Side-chain variants of a nanobody designed against a MEKHLA domain-containing protein

The target is a MEKHLA domain-containing protein from Cytophagales, and the sequence used here may represent a single domain of it. The site on the target comprises one face of a helix, neighbouring loops and part of a strand. The binder is a 118-residue nanobody (VHH). All structures and binding effects described here are computed, and none is measured.

Target sequence: MQKNIIQHWPGENIIRHSRMLIESYREITGIQLFDTNYSDEYLSCLLYHAPFVVVSHGIEADPVFNYGNLTAQQLWHIDWEQFTTMPSRLSAEPERAEDRQRLLDEAATHGFISNYTGIRISSKGQRFKIEQVLLWNLKNNSGEKIGQAALFRNWTNVK

Starting binder sequence: EVQLVESGGGLVQPGRSLTLSCAASGFTFEILAEGWYRQAPGKQRELVAAILLDRTFYADSVKGRFTISRDNAKNSIYLQMNSLRPEDTALYYCARLYLPKGYIYEVWGQGTQVTVSS

The predicted pose of the binder on its target:
Amino acid sequence: MQKNIIQHWPGENIIRHSRMLIESYREITGIQLFDTNYSDEYLSCLLYHAPFVVVSHGIEADPVFNYGNLTAQQLWHIDWEQFTTMPSRLSAEPERAEDRQRLLDEAATHGFISNYTGIRISSKGQRFKIEQVLLWNLKNNSGEKIGQAALFRNWTNVK
Amino acid sequence: EVQLVESGGGLVQPGRSLTLSCAASGFTFEILAEGWYRQAPGKQRELVAAILLDRTFYADSVKGRFTISRDNAKNSIYLQMNSLRPEDTALYYCARLYLPKGYIYEVWGQGTQVTVSS
């Protein structure tokens, strides 16, 4: 099993991205995931090791994950390098891609969806149901959408 | 309920050492992170040192001088503070982040004063 390559983590880009994830989550939900008195580097490590899944991807035509915390990596059975080179569509059931796309389009229009439910597939072919998923848009300082993020605490293996 | 109690603070001369202790009691959960924070008068509380799982973190101002350690048998963490400077004067708190059922539960101690003055 590949060791966690984030042993020297976080670099400046990951710290900045983690800050954006934490702040955008608060803007949408009103909830601080962690006490803001913690340093940015420490917050980024807390997010990485959190007991909930956090993932994000960009806006390219076939978006690739650009973040997946340790819990996400364990759930998908892949490491950071594999996770951050994987197109997000490959984690979803093929026959449900239309439904997933419709919900993602709704999130793009409204800025978030709370309570999303879906089926995901790990790298080992294990299907699992995710529930009570928050999906939200990520924006740069100019207000332009640069990606989407998801956070969820609940999943169940399915046949 | 979880309680954290700090001890070991006091008045010391510059260049001397102190060891702070933080003992936890009460009901426990799986620990995500634990560490030491300080607040000087008129300043924001800042991280001094923390253990997150197996990784340690230190503020730049204390690297090489302070060492955090954990004793699981005593359910305690310690801060060894060497080569103390007047700017280390602060109220020092310990804190823990627990993981009850996939949520994060934060607990703080009451603080112990460290004063570094000649």

Residues are numbered sequentially along each chain, not by an antibody scheme. The target helix presents Glu41, Tyr42, Cys45, Leu46 and His49, mainly to the binder's CDR2 loop, while CDR3 lies against target Phe34, Pro51, Phe52 and Arg153. Each variant adds one mutation to the current lead, the best design so far, and is compared with it.

Binder Glu106, in CDR3, starts close to the like-charged target Asp35 and is mutated to Asn. Owing to this mutation, the complex is predicted to weaken greatly, and the starting design remains the current lead. The variant cannot be placed reliably on the target. Removing an apparent repulsion is therefore no guarantee of a gain, and the contacts do not explain the loss.

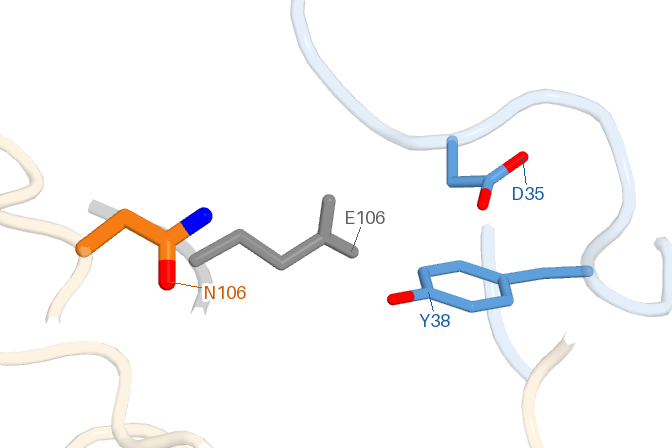
Binder Glu106 to Asn, with the old side chain in gray, the new one in orange, and target Asp35 and Tyr38 in blue. Here and below, any dashes link polar atoms that lie close in one sampled model; the text follows the consensus of the predictions, so the two can differ.

Glu34 to Phe changes a binder CDR1 residue that has no consistent contact with the target. In this variant, predicted recognition of the target is far poorer than in the current lead. No dependable binding geometry emerges. The bulky ring may disturb the nanobody's own loop packing, although the contacts offer no direct explanation.

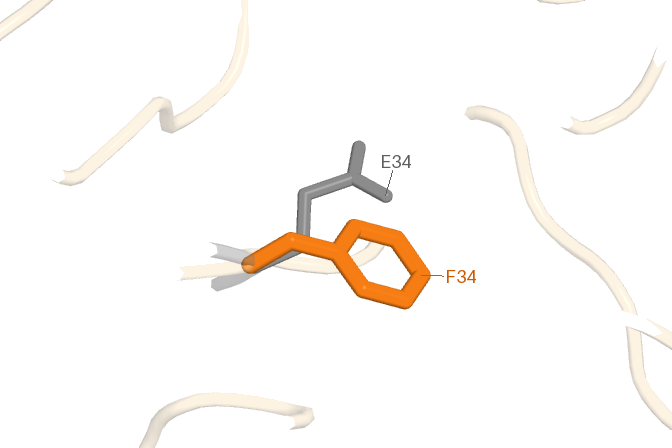
Binder Glu34 to Phe, superimposed on the current lead's pose, with no target residue near enough to draw.

Glu106 to Ile returns to the binder position near target Asp35. Following this mutation, the binder is expected to hold the target much less tightly. Its position on the target becomes uncertain. Since polar Asn and hydrophobic Ile both fare badly, the glutamate may have a role within the binder, perhaps in shaping CDR3.

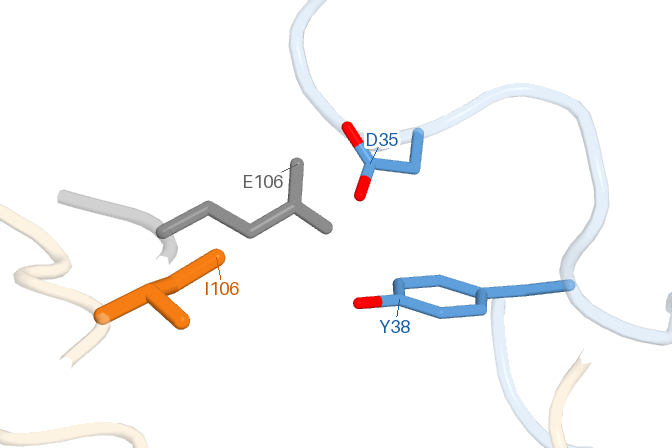
Binder Glu106 to Ile, with target Asp35 and Tyr38.

Leu99 to Tyr alters a binder CDR3 residue that rests against target Pro51. By the model's reckoning, this variant is a stronger binder, and it becomes the current lead. Tyr99 keeps the contact with Pro51. Aromatic rings often stack well on proline, so the gain probably reflects a better fit to the same partner.

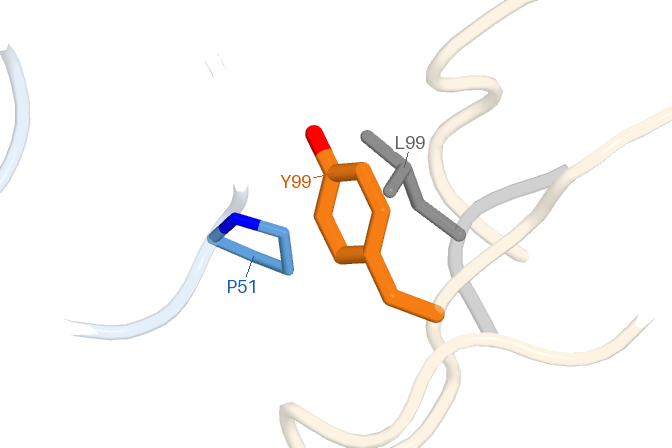
Binder Leu99 to Tyr, with target Pro51.

Ile104 to Glu replaces a binder CDR3 side chain nestled among target Phe34, Pro51 and Phe52. The computed verdict is that binding worsens sharply. Glu104 forms a salt bridge with target Arg153 but gives up the nonpolar contacts. The ion pair is apparently poor compensation for leaving that hydrophobic patch uncovered.

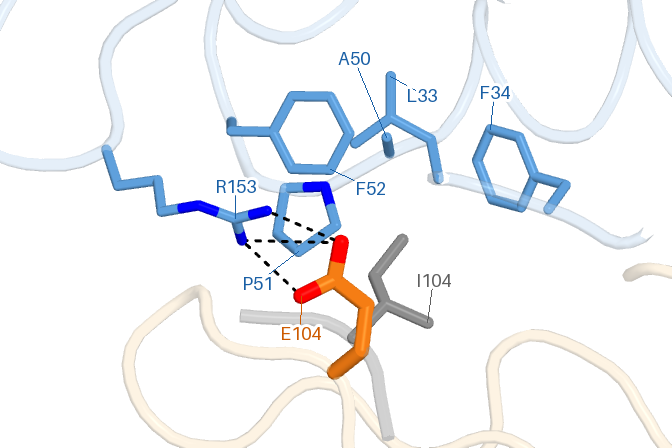
Binder Ile104 to Glu, with target Leu33, Phe34, Ala50, Pro51, Phe52 and Arg153.

Gly102 to Asn adds a side chain where the binder's CDR3 makes a backbone hydrogen bond with target Arg153. The mutation improves predicted binding and joins Tyr99 in the current lead. Asn102 lies against target Pro51, Arg153 and Trp155 and forms a hydrogen bond to the Arg153 backbone. The small amide likely fills space that glycine leaves empty while maintaining a polar link.

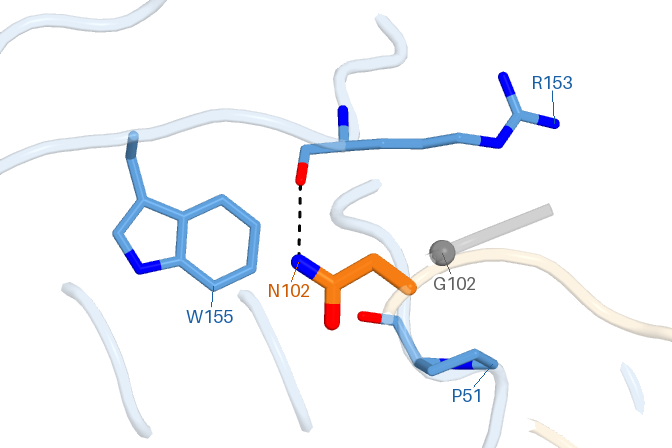
Binder Gly102 to Asn, with target Pro51, Arg153 and Trp155.

Binder Asp54, in CDR2, has no lasting contact with the target and is mutated to Phe. With this mutation, the modelled complex stays about as stable as before, and the current lead is retained. Phe54 also finds no regular partner, which may be why so large a chemical change matters so little.

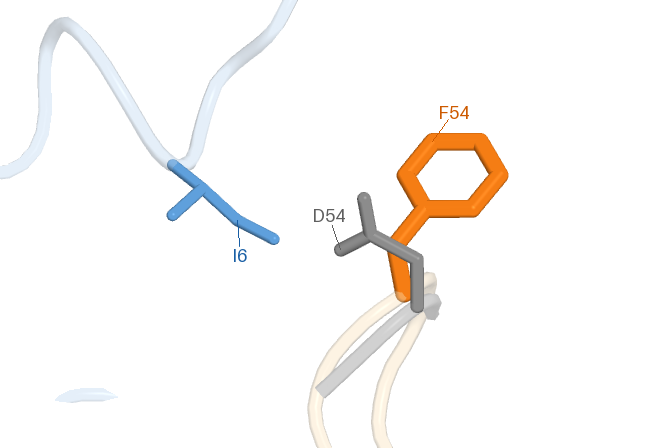
Binder Asp54 to Phe, with target Ile6.

Leu52 to Tyr changes a binder CDR2 residue seated against Cys45, Leu46 and His49 of the target helix. In this variant, computed recognition is far poorer than in the current lead. The model yields no trustworthy arrangement of the complex. A plausible reason is that the long, rigid tyrosine does not fit the space that leucine occupies.

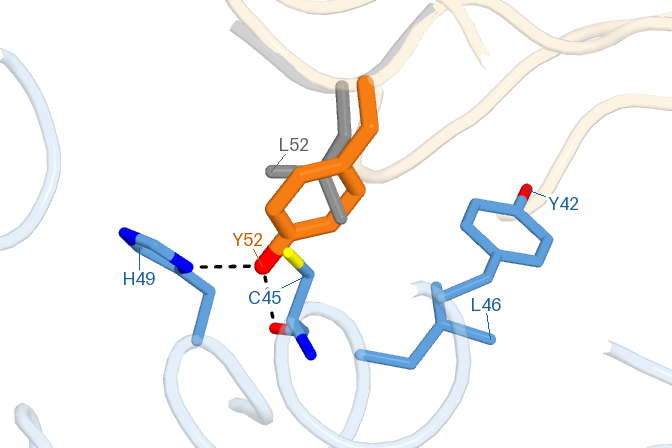
Binder Leu52 to Tyr, with target Tyr42, Cys45, Leu46 and His49.

Leu52 to Phe places a ring without a hydroxyl at the same binder position, facing target Cys45, Leu46 and His49. Following this mutation, the nanobody is predicted to bind much less tightly. Its placement is again unresolved. The similar results for Phe and Tyr suggest that the difficulty lies in the ring's size or shape rather than the hydroxyl.

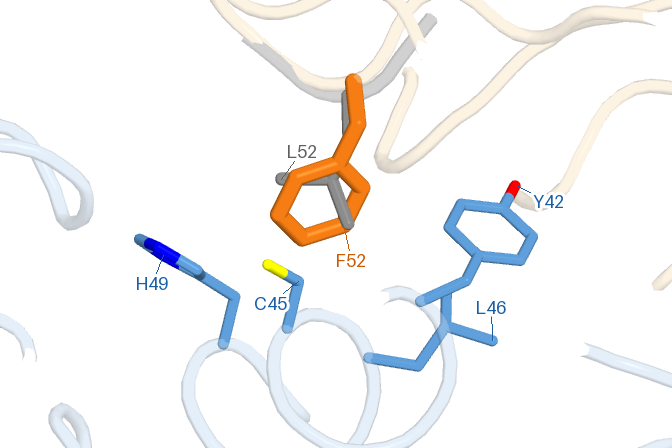
Binder Leu52 to Phe, with target Tyr42, Cys45, Leu46 and His49.

Asp54 to Glu lengthens a binder side chain that lacks a stable target partner, while keeping its charge. By the model's reckoning, the variant is about as good a binder as the current lead, which stays in place. Glu54 likewise makes no persistent contact, so the extra reach seems to offer nothing.

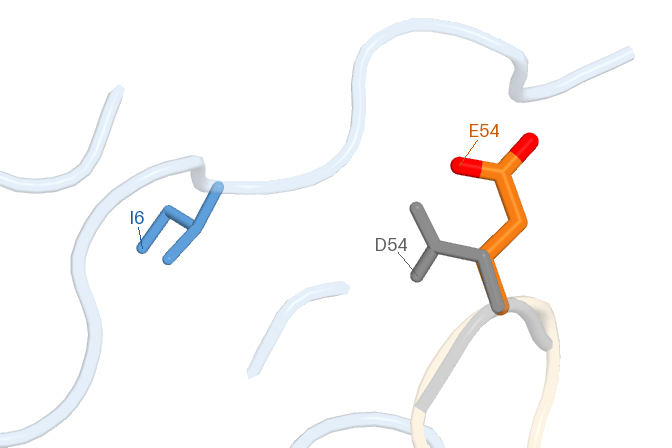
Binder Asp54 to Glu, with target Ile6.

Asp54 to Tyr puts a polar aromatic residue at this same unengaged binder position. The predicted verdict is that binding holds roughly steady, and the mutation is not carried forward. Tyr54 does touch target Met1, but chain ends are often mobile, and such a contact may be worth little.

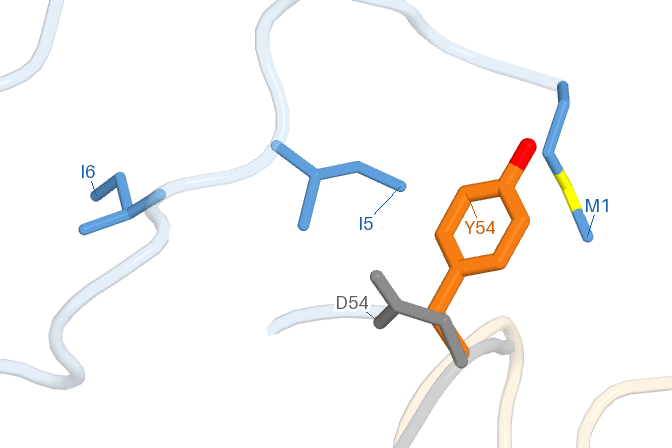
Binder Asp54 to Tyr, with target Met1, Ile5 and Ile6.

Leu53 to Asp alters a binder CDR2 residue that leans on target His49. The mutation weakens predicted binding relative to the current lead. Asp53 still contacts His49, while elsewhere binder Asn102 loses its packing against target Arg153. The short, charged side chain probably covers the histidine less well and may shift how the whole binder sits.

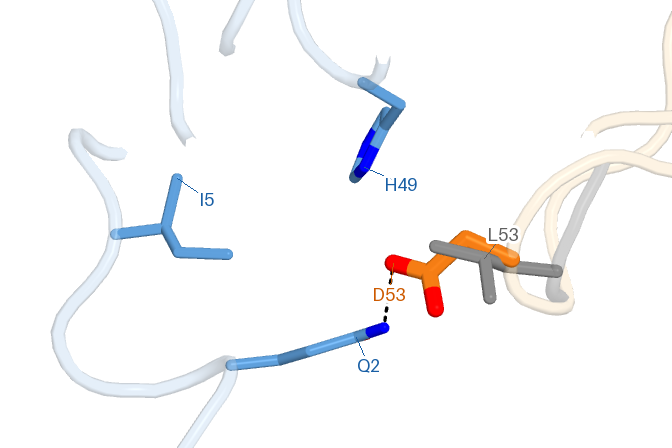
Binder Leu53 to Asp, with target Gln2, Ile5 and His49.

Binder Lys101, in CDR3, makes no sustained contact with the target and is mutated to Asp. Owing to this charge reversal, the complex is predicted to strengthen, and the variant becomes the current lead. Asp101 only grazes target Pro51, which hardly accounts for the gain. A negative charge may be better suited to a loop that binds beside target Arg153, or aspartate may favor the loop's bound shape.

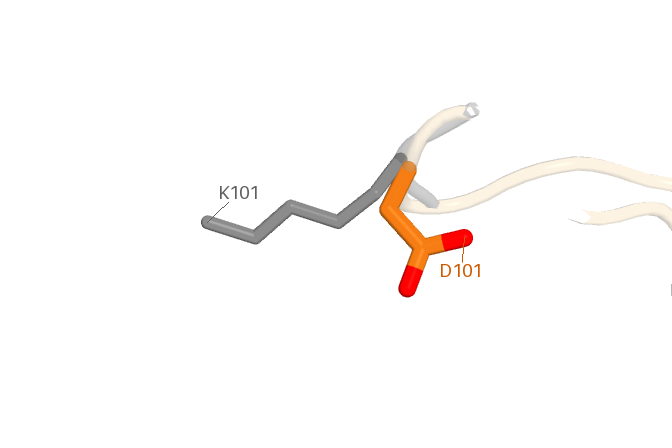
Binder Lys101 to Asp, with no target residue near enough to draw.

Phe57 to Lys replaces a binder CDR2 ring that lies across target Glu41, Tyr42 and Cys45. In this variant, modelled recognition is far poorer than in the current lead. No well-defined complex is obtained. Although lysine could in principle pair with Glu41, it presumably cannot replace the broad nonpolar surface that the ring offers the helix.

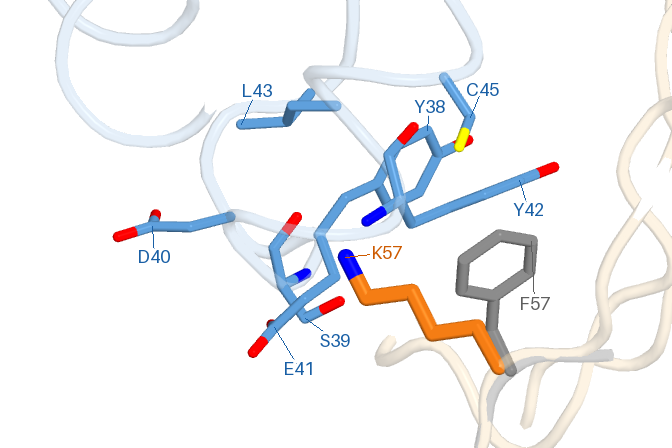
Binder Phe57 to Lys, superimposed on the current lead's pose, with target residues including Tyr38, Glu41, Tyr42 and Cys45.

Ala50 to Leu enlarges a binder CDR2 residue in contact with target Tyr42. Following this mutation, the nanobody is expected to bind far less tightly than the current lead. Its bound orientation cannot be assigned with confidence. The likely cause is crowding, with room beside Tyr42 for a methyl group but not for leucine.

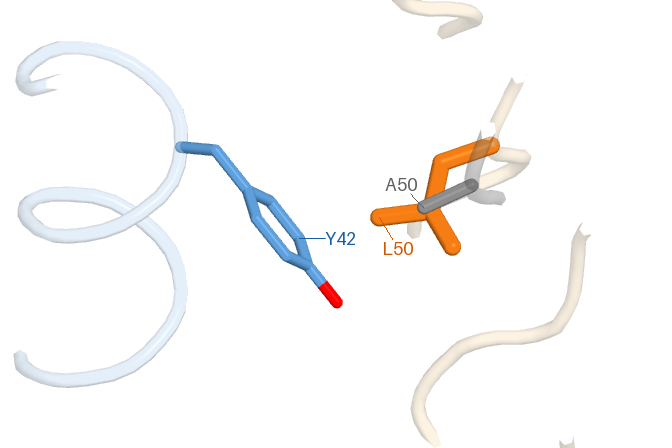
Binder Ala50 to Leu, with target Tyr42.

The best design of the series carries Leu99 to Tyr, Lys101 to Asp and Gly102 to Asn, all in CDR3. Its predicted binding is far better than that of the starting design, and its interface is modelled with confidence.

Final binder sequence: EVQLVESGGGLVQPGRSLTLSCAASGFTFEILAEGWYRQAPGKQRELVAAILLDRTFYADSVKGRFTISRDNAKNSIYLQMNSLRPEDTALYYCARLYYPDNYIYEVWGQGTQVTVSS

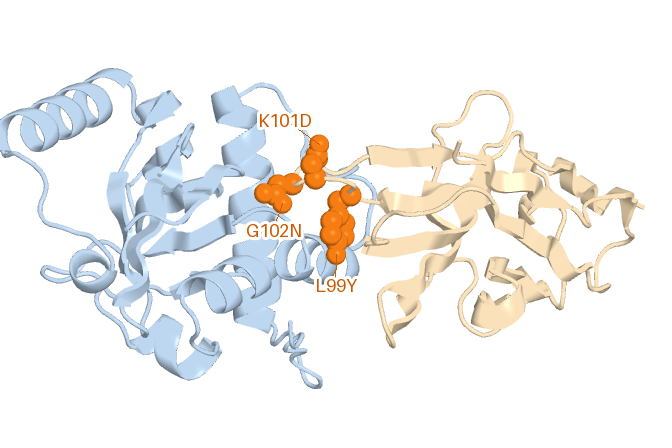
The whole final complex, with the target in pale blue, the binder in pale orange and the side chains that differ from the start as orange spheres.

The predictions favor a binder that covers two largely nonpolar areas of this target. Against the helix, they favor a small residue at binder position 50, leucines at 52 and 53, and an aromatic ring at 57. Binder Leu32, Ala33 and Leu47 also meet this helix, and binder Tyr37 forms a hydrogen bond with target Tyr38, although no variant tests these residues. Against the target patch of Phe34, Pro51 and Phe52, the predictions favor hydrophobic Ile104 in the binder, flanked by an aromatic Tyr99 on target Pro51 and a small polar Asn102 reaching target Arg153 and Trp155.

Among binder positions with little direct contact, Asp is preferred to Lys at 101, the glutamates at 34 and 106 outperform the replacements tried, and position 54 accepts acidic and aromatic residues alike. The changes to avoid, on these predictions, are added bulk at binder positions 50 and 52 and charged residues in place of the nonpolar side chains at 53, 57 and 104.